Engineer: The target is a toxin from the Terrabacteria group, possibly a single domain of it: MEIFGSARKHGIADLDIAHAVDHAMAAGEQDDGKVVYLGPDRAGNMLEVVSVLRDDGTEIVIHAMWMRRIYETYLPDKGDTDG

The starting binder is an antibody Fv: VH: EVQLVESGGGLVKPGGSLRLSCAASGFDFQYYIMHWVRQTPEKRLEWVATIPTFFNTKYFPDSVKGRFTISRDNAKNSLYLQMNSLRAEDTAVYYCARVDLDDSGYQLEEMDVWGQGTTVTVSS VL: DIVMTQTPLSLSVTPGQPASISCKSSQRLLLSNGKILLNWYLQKPGQSPQLLIYYASNRFSGVPDRFSGSGSGTDFTLKISRVEAEDVGVYYCMQDYNPPYTFGGGTKVEIK

A model of the two together, with the target as the first chain:
Amino acid sequence: MEIFGSARKHGIADLDIAHAVDHAMAAGEQDDGKVVYLGPDRAGNMLEVVSVLRDDGTEIVIHAMWMRRIYETYLPDKGDTDG
Amino acid sequence: EVQLVESGGGLVKPGGSLRLSCAASGFDFQYYIMHWVRQTPEKRLEWVATIPTFFNTKYFPDSVKGRFTISRDNAKNSLYLQMNSLRAEDTAVYYCARVDLDDSGYQLEEMDVWGQGTTVTVSS
Amino acid sequence: DIVMTQTPLSLSVTPGQPASISCKSSQRLLLSNGKILLNWYLQKPGQSPQLLIYYASNRFSGVPDRFSGSGSGTDFTLKISRVEAEDVGVYYCMQDYNPPYTFGGGTKVEIK
Repeated sequence: MEIFGSARKHGIADLDIAHAVDHAMAAGEQDDGKVVYLGPDRAGNMLEVVSVLRDDGTEIVIHAMWMRRIYETYLPDKGDTDG
Repeated sequence: EVQLVESGGGLVKPGGSLRLSCAASGFDFQYYIMHWVRQTPEKRLEWVATIPTFFNTKYFPDSVKGRFTISRDNAKNSLYLQMNSLRAEDTAVYYCARVDLDDSGYQLEEMDVWGQGTTVTVSS
Repeated sequence: DIVMTQTPLSLSVTPGQPASISCKSSQRLLLSNGKILLNWYLQKPGQSPQLLIYYASNRFSGVPDRFSGSGSGTDFTLKISRVEAEDVGVYYCMQDYNPPYTFGGGTKVEIK
């Protein structure tokens, strides 16, 4: 897994990006072949991570940020901690 | 320059269908959640549809659920609203709107860019 | 559904005077992380809506500091400290706390 500079623009550490992909609670493929992961960072905060699969099988993370709230519907309800 | 341009509005009879388009430019469209919002002749604003950047779930209010569908083509930087079984109360100006992509930590859900709107009139 | 109630329906203001618009929600809009999911939009004559305030009190980029938002719980206020001619239009509050996302009925601000 490679992490591009575009994936760091929101200040998410590389180890947290890797943790979120490895422990993804949901994943989805976009129409253009990109994959989105919803998973926790090392502190348990939810991230959304976008990757692309290259022809040689290398997965490249191109985007990572705090999970947008609209995607909470794909996860168990966390309302007892977040509302 | 960031722009959204709606098209496809017109006059249609009740029970008819219409497809709206929204052309996006000046930003990386694929990362943005998109809304359709309509403004009635009484100037009330109503949320109509949401499409996220991934996962196939689309979101609608009960007033249009089952009649409207939302789709996007990221390769063409385009957003679509298919409106079926149109009713007089669907008469409105339809806006597409981009949800802000904030880099301060938590994602905002506010609409920071709106198109100019396209008018749909449903009348006998 | 979360009902958003705006008052007044219209407001005539002498230029340079303050204006205040109320928005009430039928339920609380506060997340456990302290964020309040209440936005304010302005629609100037002949234009589409534009974002003014997000998270109840944060001014969007380029919005003059004469605009301020406040409130918590279910009661929210937009204030304009000195109304100018360019502030004429219809102001809408909106909640993005839970679908269906809903707007207030609007407040028309005019110069008298």

Where do they meet?

Analyst: The site centres on target Arg68 and the helical residues Arg69, Ile70, Tyr71 and Tyr74, beside strands carrying Val36, Leu38 and His63. The VH loops cover most of it, while VL meets Arg69. Binder residues are marked VH or VL, unmarked residues are the target's, and numbering is sequential along each chain. All structures and outcomes here are computed predictions, with no experiment behind them.

Engineer: What does VH p.Ile33Tyr do?

Analyst: It ranks far worse than the start. VH Ile33, in CDR-H1, nestles against Arg68, Ile70 and Tyr71. A tyrosine may be too long for that space, although the variant yields no reliable complex to inspect.

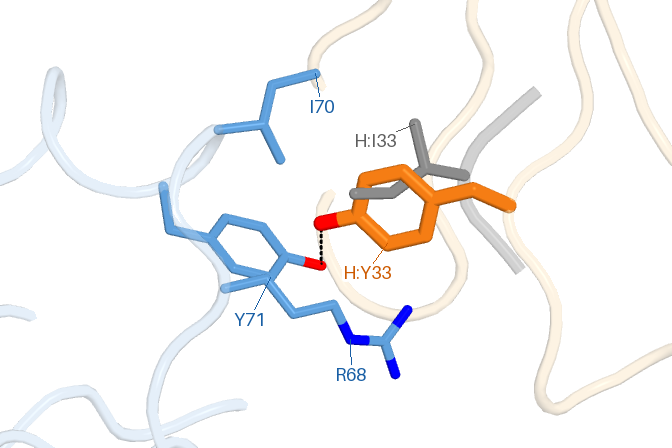
VH p.Ile33Tyr beside target Arg68, Ile70 and Tyr71, with the old side chain gray, the new one orange and target residues blue. Here and below, any dashes link polar atoms that lie close in one sampled model; the discussion ignores those that don't recur across predictions.

Engineer: How about VH p.Tyr31Arg, p.Tyr59Arg and p.Glu109Gly together?

Analyst: That variant ranks far worse, and its placement is uncertain. Originally VH Tyr31 lies against His63, VH Tyr59 hydrogen-bonds to Thr73, and both VH Tyr59 and VH Glu109 bond to the Ile70 backbone. Extra positive charge may be unwelcome near the target's arginines, but no single edit can be blamed.

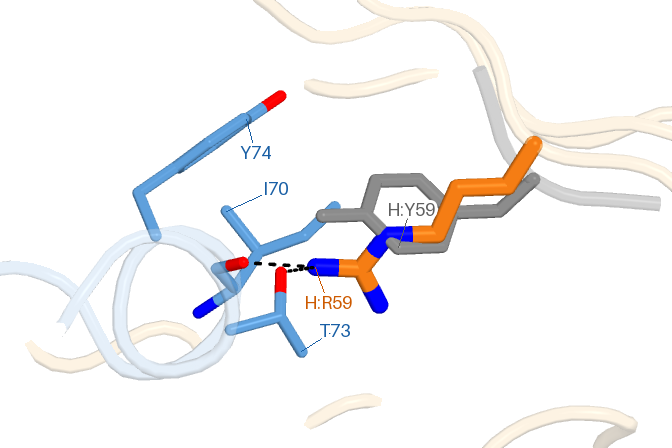
VH p.Tyr59Arg with target Ile70, Thr73 and Tyr74.

Engineer: And VH p.Thr53Leu, p.Phe55Tyr and p.Glu109Tyr?

Analyst: Together they rank far worse. In the starting CDR-H2, VH Thr53 hydrogen-bonds to Tyr71, and VH Phe55 sits among Leu38, Tyr71 and Tyr74. The edits add bulk at both positions and replace the acid near Ile70. Crowding is plausible, but there is no dependable structure to show it.

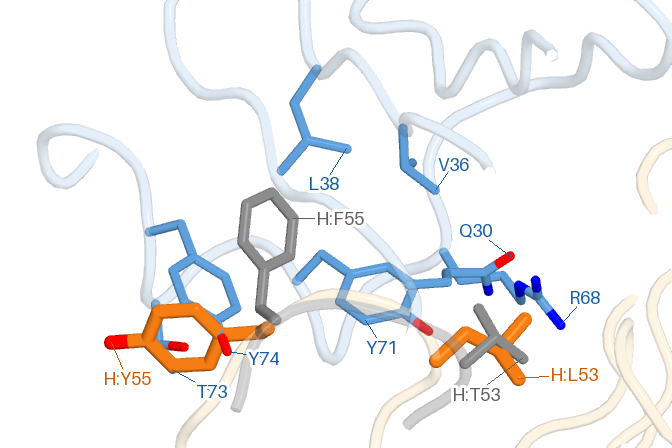
VH p.Phe55Tyr and p.Thr53Leu near target Gln30, Leu38, Tyr71 and Tyr74.

Engineer: What about VH p.Tyr31Gln, p.Ile33Lys and p.Gly105Tyr?

Analyst: This set ranks far worse, with no clear docking arrangement. It removes the ring against His63, puts a charge beside Arg68 and Ile70, and enlarges a glycine that only grazes Trp66. Burying the lysine could be costly, though its effect is not isolated.

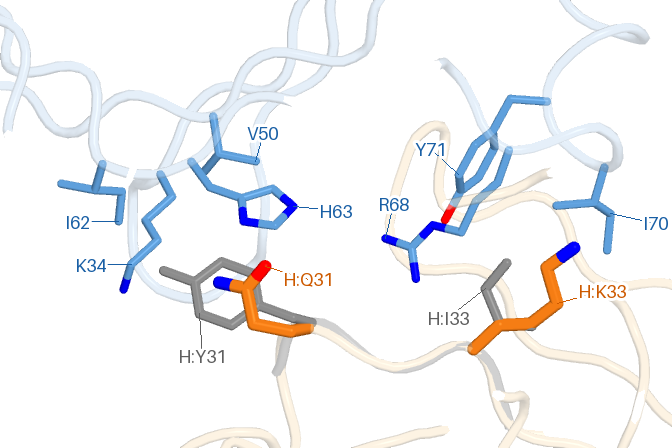
VH p.Tyr31Gln and p.Ile33Lys near target His63, Arg68, Ile70 and Tyr71.

Engineer: What happens with VH p.Glu109Trp alone?

Analyst: It ranks about the same. The hydrogen bond to Ile70 disappears, and tryptophan finds no lasting partner. Elsewhere in CDR-H3, VH Gln107 leaves Arg68, while VH Gly105 and VH Tyr106 engage Arg69 and VH Leu108 meets Ile70. These gains may offset the losses. The edit is not kept.

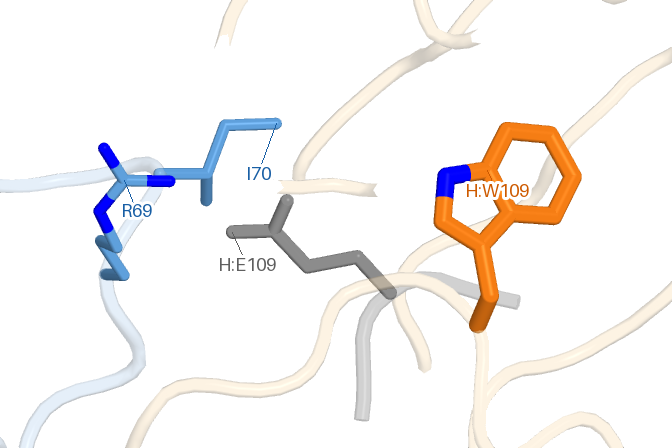
VH p.Glu109Trp beside target Arg69 and Ile70.

Engineer: How does VH p.Phe55Ile fare?

Analyst: It ranks far worse and cannot be placed with confidence. Isoleucine is still hydrophobic, but its short, branched shape probably cannot replace a flat ring across Leu38, Tyr71 and Tyr74.

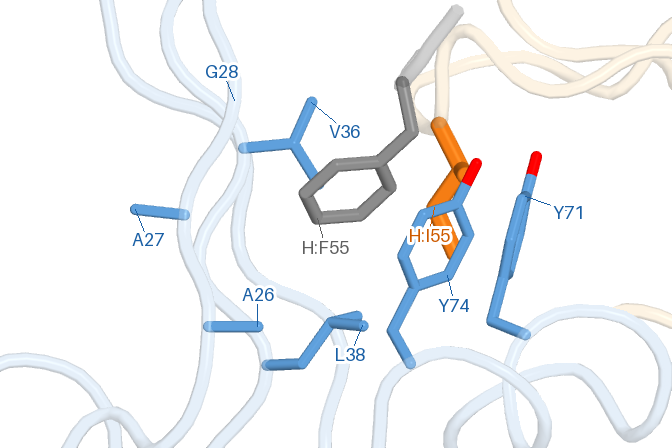
VH p.Phe55Ile with target Val36, Leu38, Tyr71 and Tyr74.

Engineer: Suppose VH p.Gln107Arg and p.Glu109Arg come with VL p.Tyr101Thr?

Analyst: The combination ranks far worse, leaving the geometry unresolved. At the start VH Gln107 rests on Arg68, VH Glu109 bonds to Ile70, and VL Tyr101 just brushes Ile70. Repulsion between the new arginines and target Arg68 and Arg69 is one possible cause.

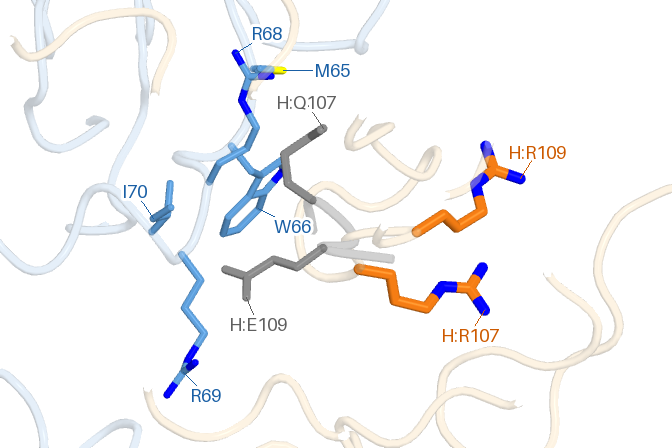
VH p.Gln107Arg and p.Glu109Arg near target Trp66, Arg68, Arg69 and Ile70.

Engineer: And VH p.Tyr32Arg?

Analyst: That ranks far worse, with no trustworthy complex. VH Tyr32 has only a glancing contact with Arg68, so direct contacts do not explain the drop. The ring may support CDR-H1, or the arginines may repel each other.

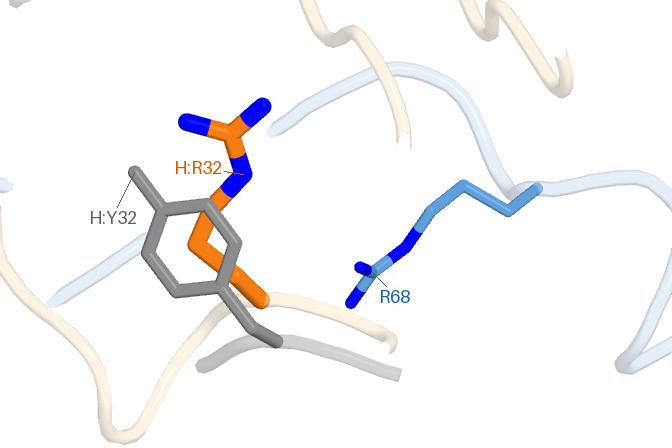
VH p.Tyr32Arg beside target Arg68.

Engineer: What does VH p.Phe54Tyr do?

Analyst: It ranks far better and replaces the start as the running best. The phenylalanine touches target Gln30, Val36 and Tyr71. Tyrosine keeps the latter two, adds Glu48 and Val50, and hydrogen-bonds to Glu48. Its hydroxyl appears to suit an acid at the edge of a hydrophobic patch. The gain comes despite VH Thr57 losing its backbone bond to Tyr74 and VH Tyr59 its bond to Ile70.

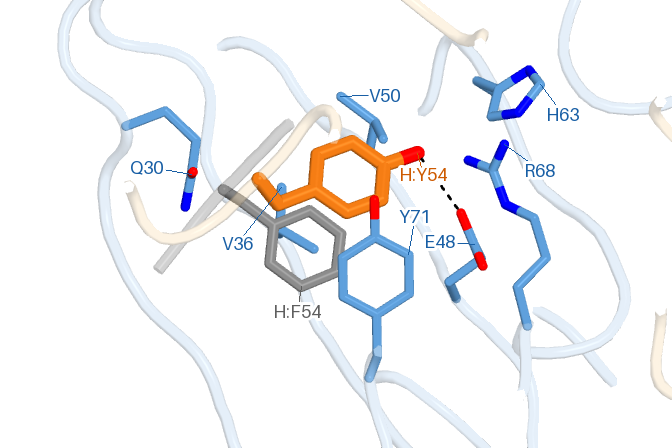
VH p.Phe54Tyr among target Gln30, Val36, Glu48, Val50 and Tyr71.

Engineer: How about VH p.Ser104Gly?

Analyst: The ranking is essentially unchanged, and the running best stays. Neither residue holds a contact with the target. Nearby VH Leu101 picks up His10, without evident benefit.

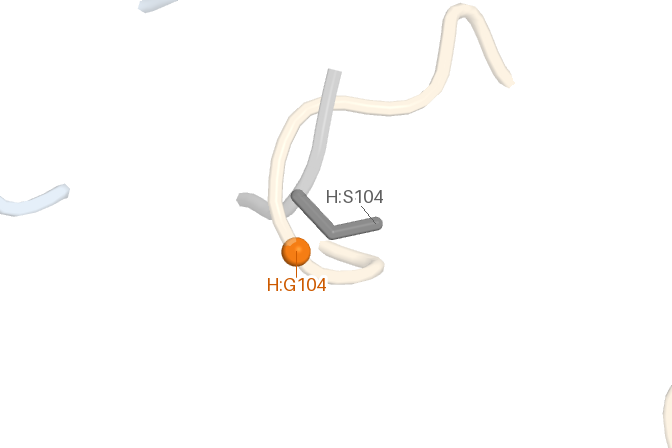
VH p.Ser104Gly, with no target residue close enough to draw.

Engineer: What of VH p.Ile33Phe and p.Tyr59Arg with VL p.Asn98Thr?

Analyst: The variant ranks worse. VH Phe33 adds Tyr71 to the contacts with Arg68 and Ile70, VH Arg59 still lies against Ile70, and VL Thr98 gives up a faint touch on Arg69. Hydrogen bonds appear from VH Thr53 to Arg68 and from the VL Asp96 backbone to Arg69, while VH Leu101 loses Met65. These mixed changes do not clearly explain the decline.

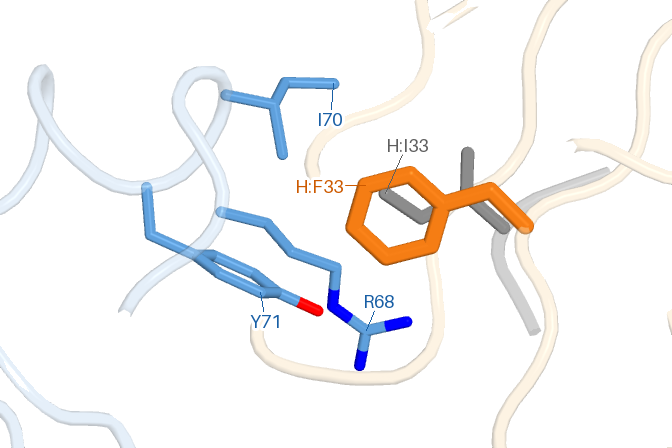
VH p.Ile33Phe with target Arg68, Ile70 and Tyr71.

Engineer: And VH p.Tyr31Thr and p.Gln107Val with VL p.Leu31Glu?

Analyst: They rank far worse and give no settled arrangement. The original side chains lie against His63, Arg68 and Arg69, respectively. Losing that packing may outweigh any attraction between the new glutamate and Arg69.

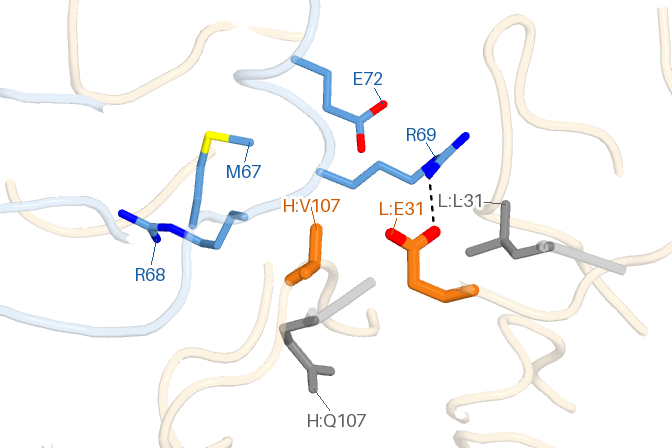
VH p.Gln107Val and VL p.Leu31Glu near target Met67, Arg68, Arg69 and Glu72.

Engineer: What happens with VH p.Lys58Thr?

Analyst: It ranks about level with the running best and is not carried forward. Neither side chain at this CDR-H2 position steadily engages the target, which probably explains the tolerance. VH Leu101 again gains His10.

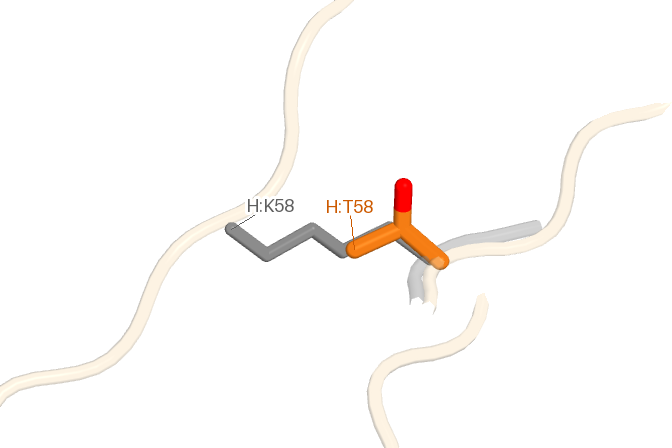
VH p.Lys58Thr, with no target residue close enough to draw.

Engineer: How do VH p.Asp100Gly, p.Asp102Tyr and p.Ser104Gly fare?

Analyst: This variant ranks better and becomes the running best. None of the original residues holds a target contact, but VH Tyr102 now lies against His10, Met65 and Trp66 and hydrogen-bonds to the Trp66 backbone. VH Gln107 also bonds to that backbone, while VH Glu109 meets Arg68 and bonds to the Arg69 backbone. The ring plausibly extends the interface, though the glycines may help the loop settle, so credit belongs to the set.

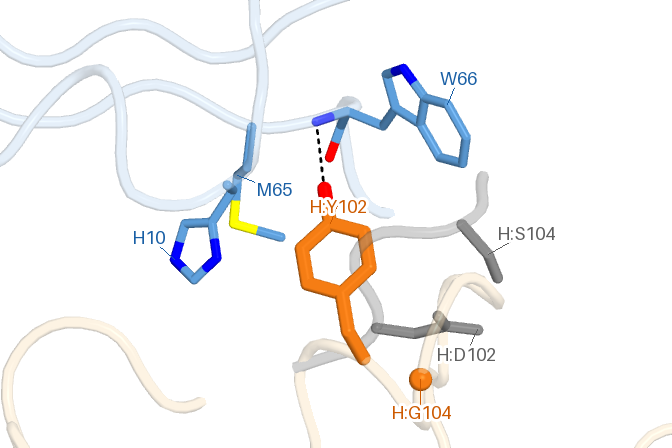
VH p.Asp102Tyr and p.Ser104Gly with target His10, Met65 and Trp66.

Engineer: What about VH p.Thr53Ala?

Analyst: Alanine ranks better and joins the running best. Threonine's side-chain hydrogen bonds to Arg68 and Tyr71 go, the backbone bond to Tyr71 stays, and VH Tyr31 gains Val50. A smaller residue may let the neighbouring rings seat more closely, outweighing the lost bonds.

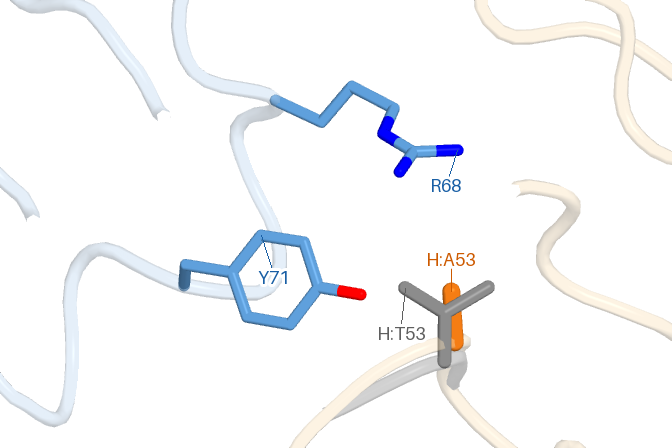
VH p.Thr53Ala beside target Arg68 and Tyr71.

Engineer: And VH p.Tyr31Arg, p.Pro52Glu and p.Phe55Arg?

Analyst: That set ranks far worse, with no credible placement. In the running best, VH Tyr31 covers Val50 and His63, VH Pro52 meets Ile70 and Tyr71, and VH Phe55 spans target Gln30, Val36, Leu38, Tyr71 and Tyr74. Charged replacements probably pay heavily for shedding water against this largely nonpolar surface.

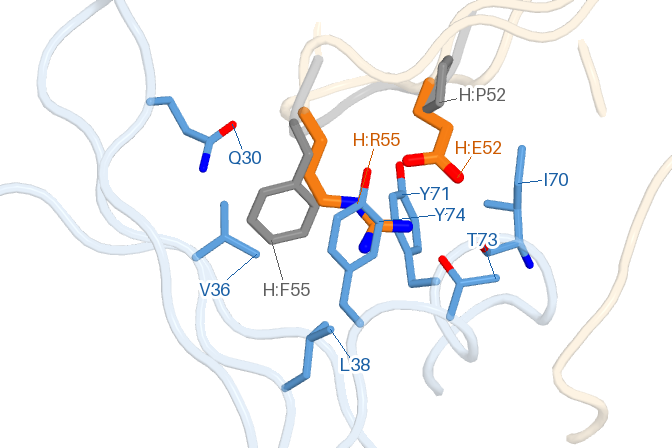
VH p.Phe55Arg and p.Pro52Glu near target Val36, Leu38, Ile70, Tyr71 and Tyr74.

Engineer: Which design is best overall?

Analyst: The one carrying VH p.Thr53Ala, p.Phe54Tyr, p.Asp100Gly, p.Asp102Tyr and p.Ser104Gly. It ranks far better than the start, and its interface is predicted with confidence.

Its sequence is: VH: EVQLVESGGGLVKPGGSLRLSCAASGFDFQYYIMHWVRQTPEKRLEWVATIPAYFNTKYFPDSVKGRFTISRDNAKNSLYLQMNSLRAEDTAVYYCARVGLYDGGYQLEEMDVWGQGTTVTVSS VL: DIVMTQTPLSLSVTPGQPASISCKSSQRLLLSNGKILLNWYLQKPGQSPQLLIYYASNRFSGVPDRFSGSGSGTDFTLKISRVEAEDVGVYYCMQDYNPPYTFGGGTKVEIK

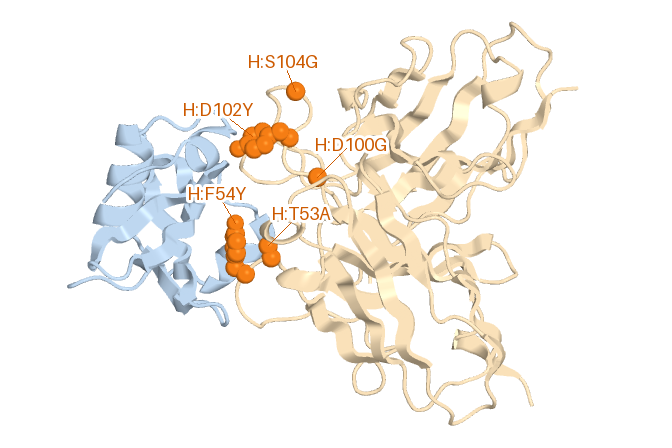
The whole final complex, with the target pale blue, the binder pale orange and side chains that differ from the start as orange spheres.

Engineer: What does this target want from a binder?

Analyst: The predictions favor rings in CDR-H2: tyrosine at VH 54 to reach Glu48, and phenylalanine at VH 55 across Leu38, Tyr71 and Tyr74, with a small alanine at VH 53. They also favor tyrosine at VH 102 against His10, Met65 and Trp66, in company with glycines at VH 100 and VH 104.

The best design keeps VH Tyr31 over Val50 and His63, compact VH Ile33 and VH Pro52 against Ile70, and VL Leu31 against Arg69. VH 58 and VH 104 tolerate the edits tried, and VH 109 accepts tryptophan.

The predictions disfavor tyrosine at VH 33, isoleucine at VH 55 and arginine at VH 32. Combined edits also suggest, less directly, avoiding new charges on the nonpolar patch and extra positive charge near target Arg68 and Arg69.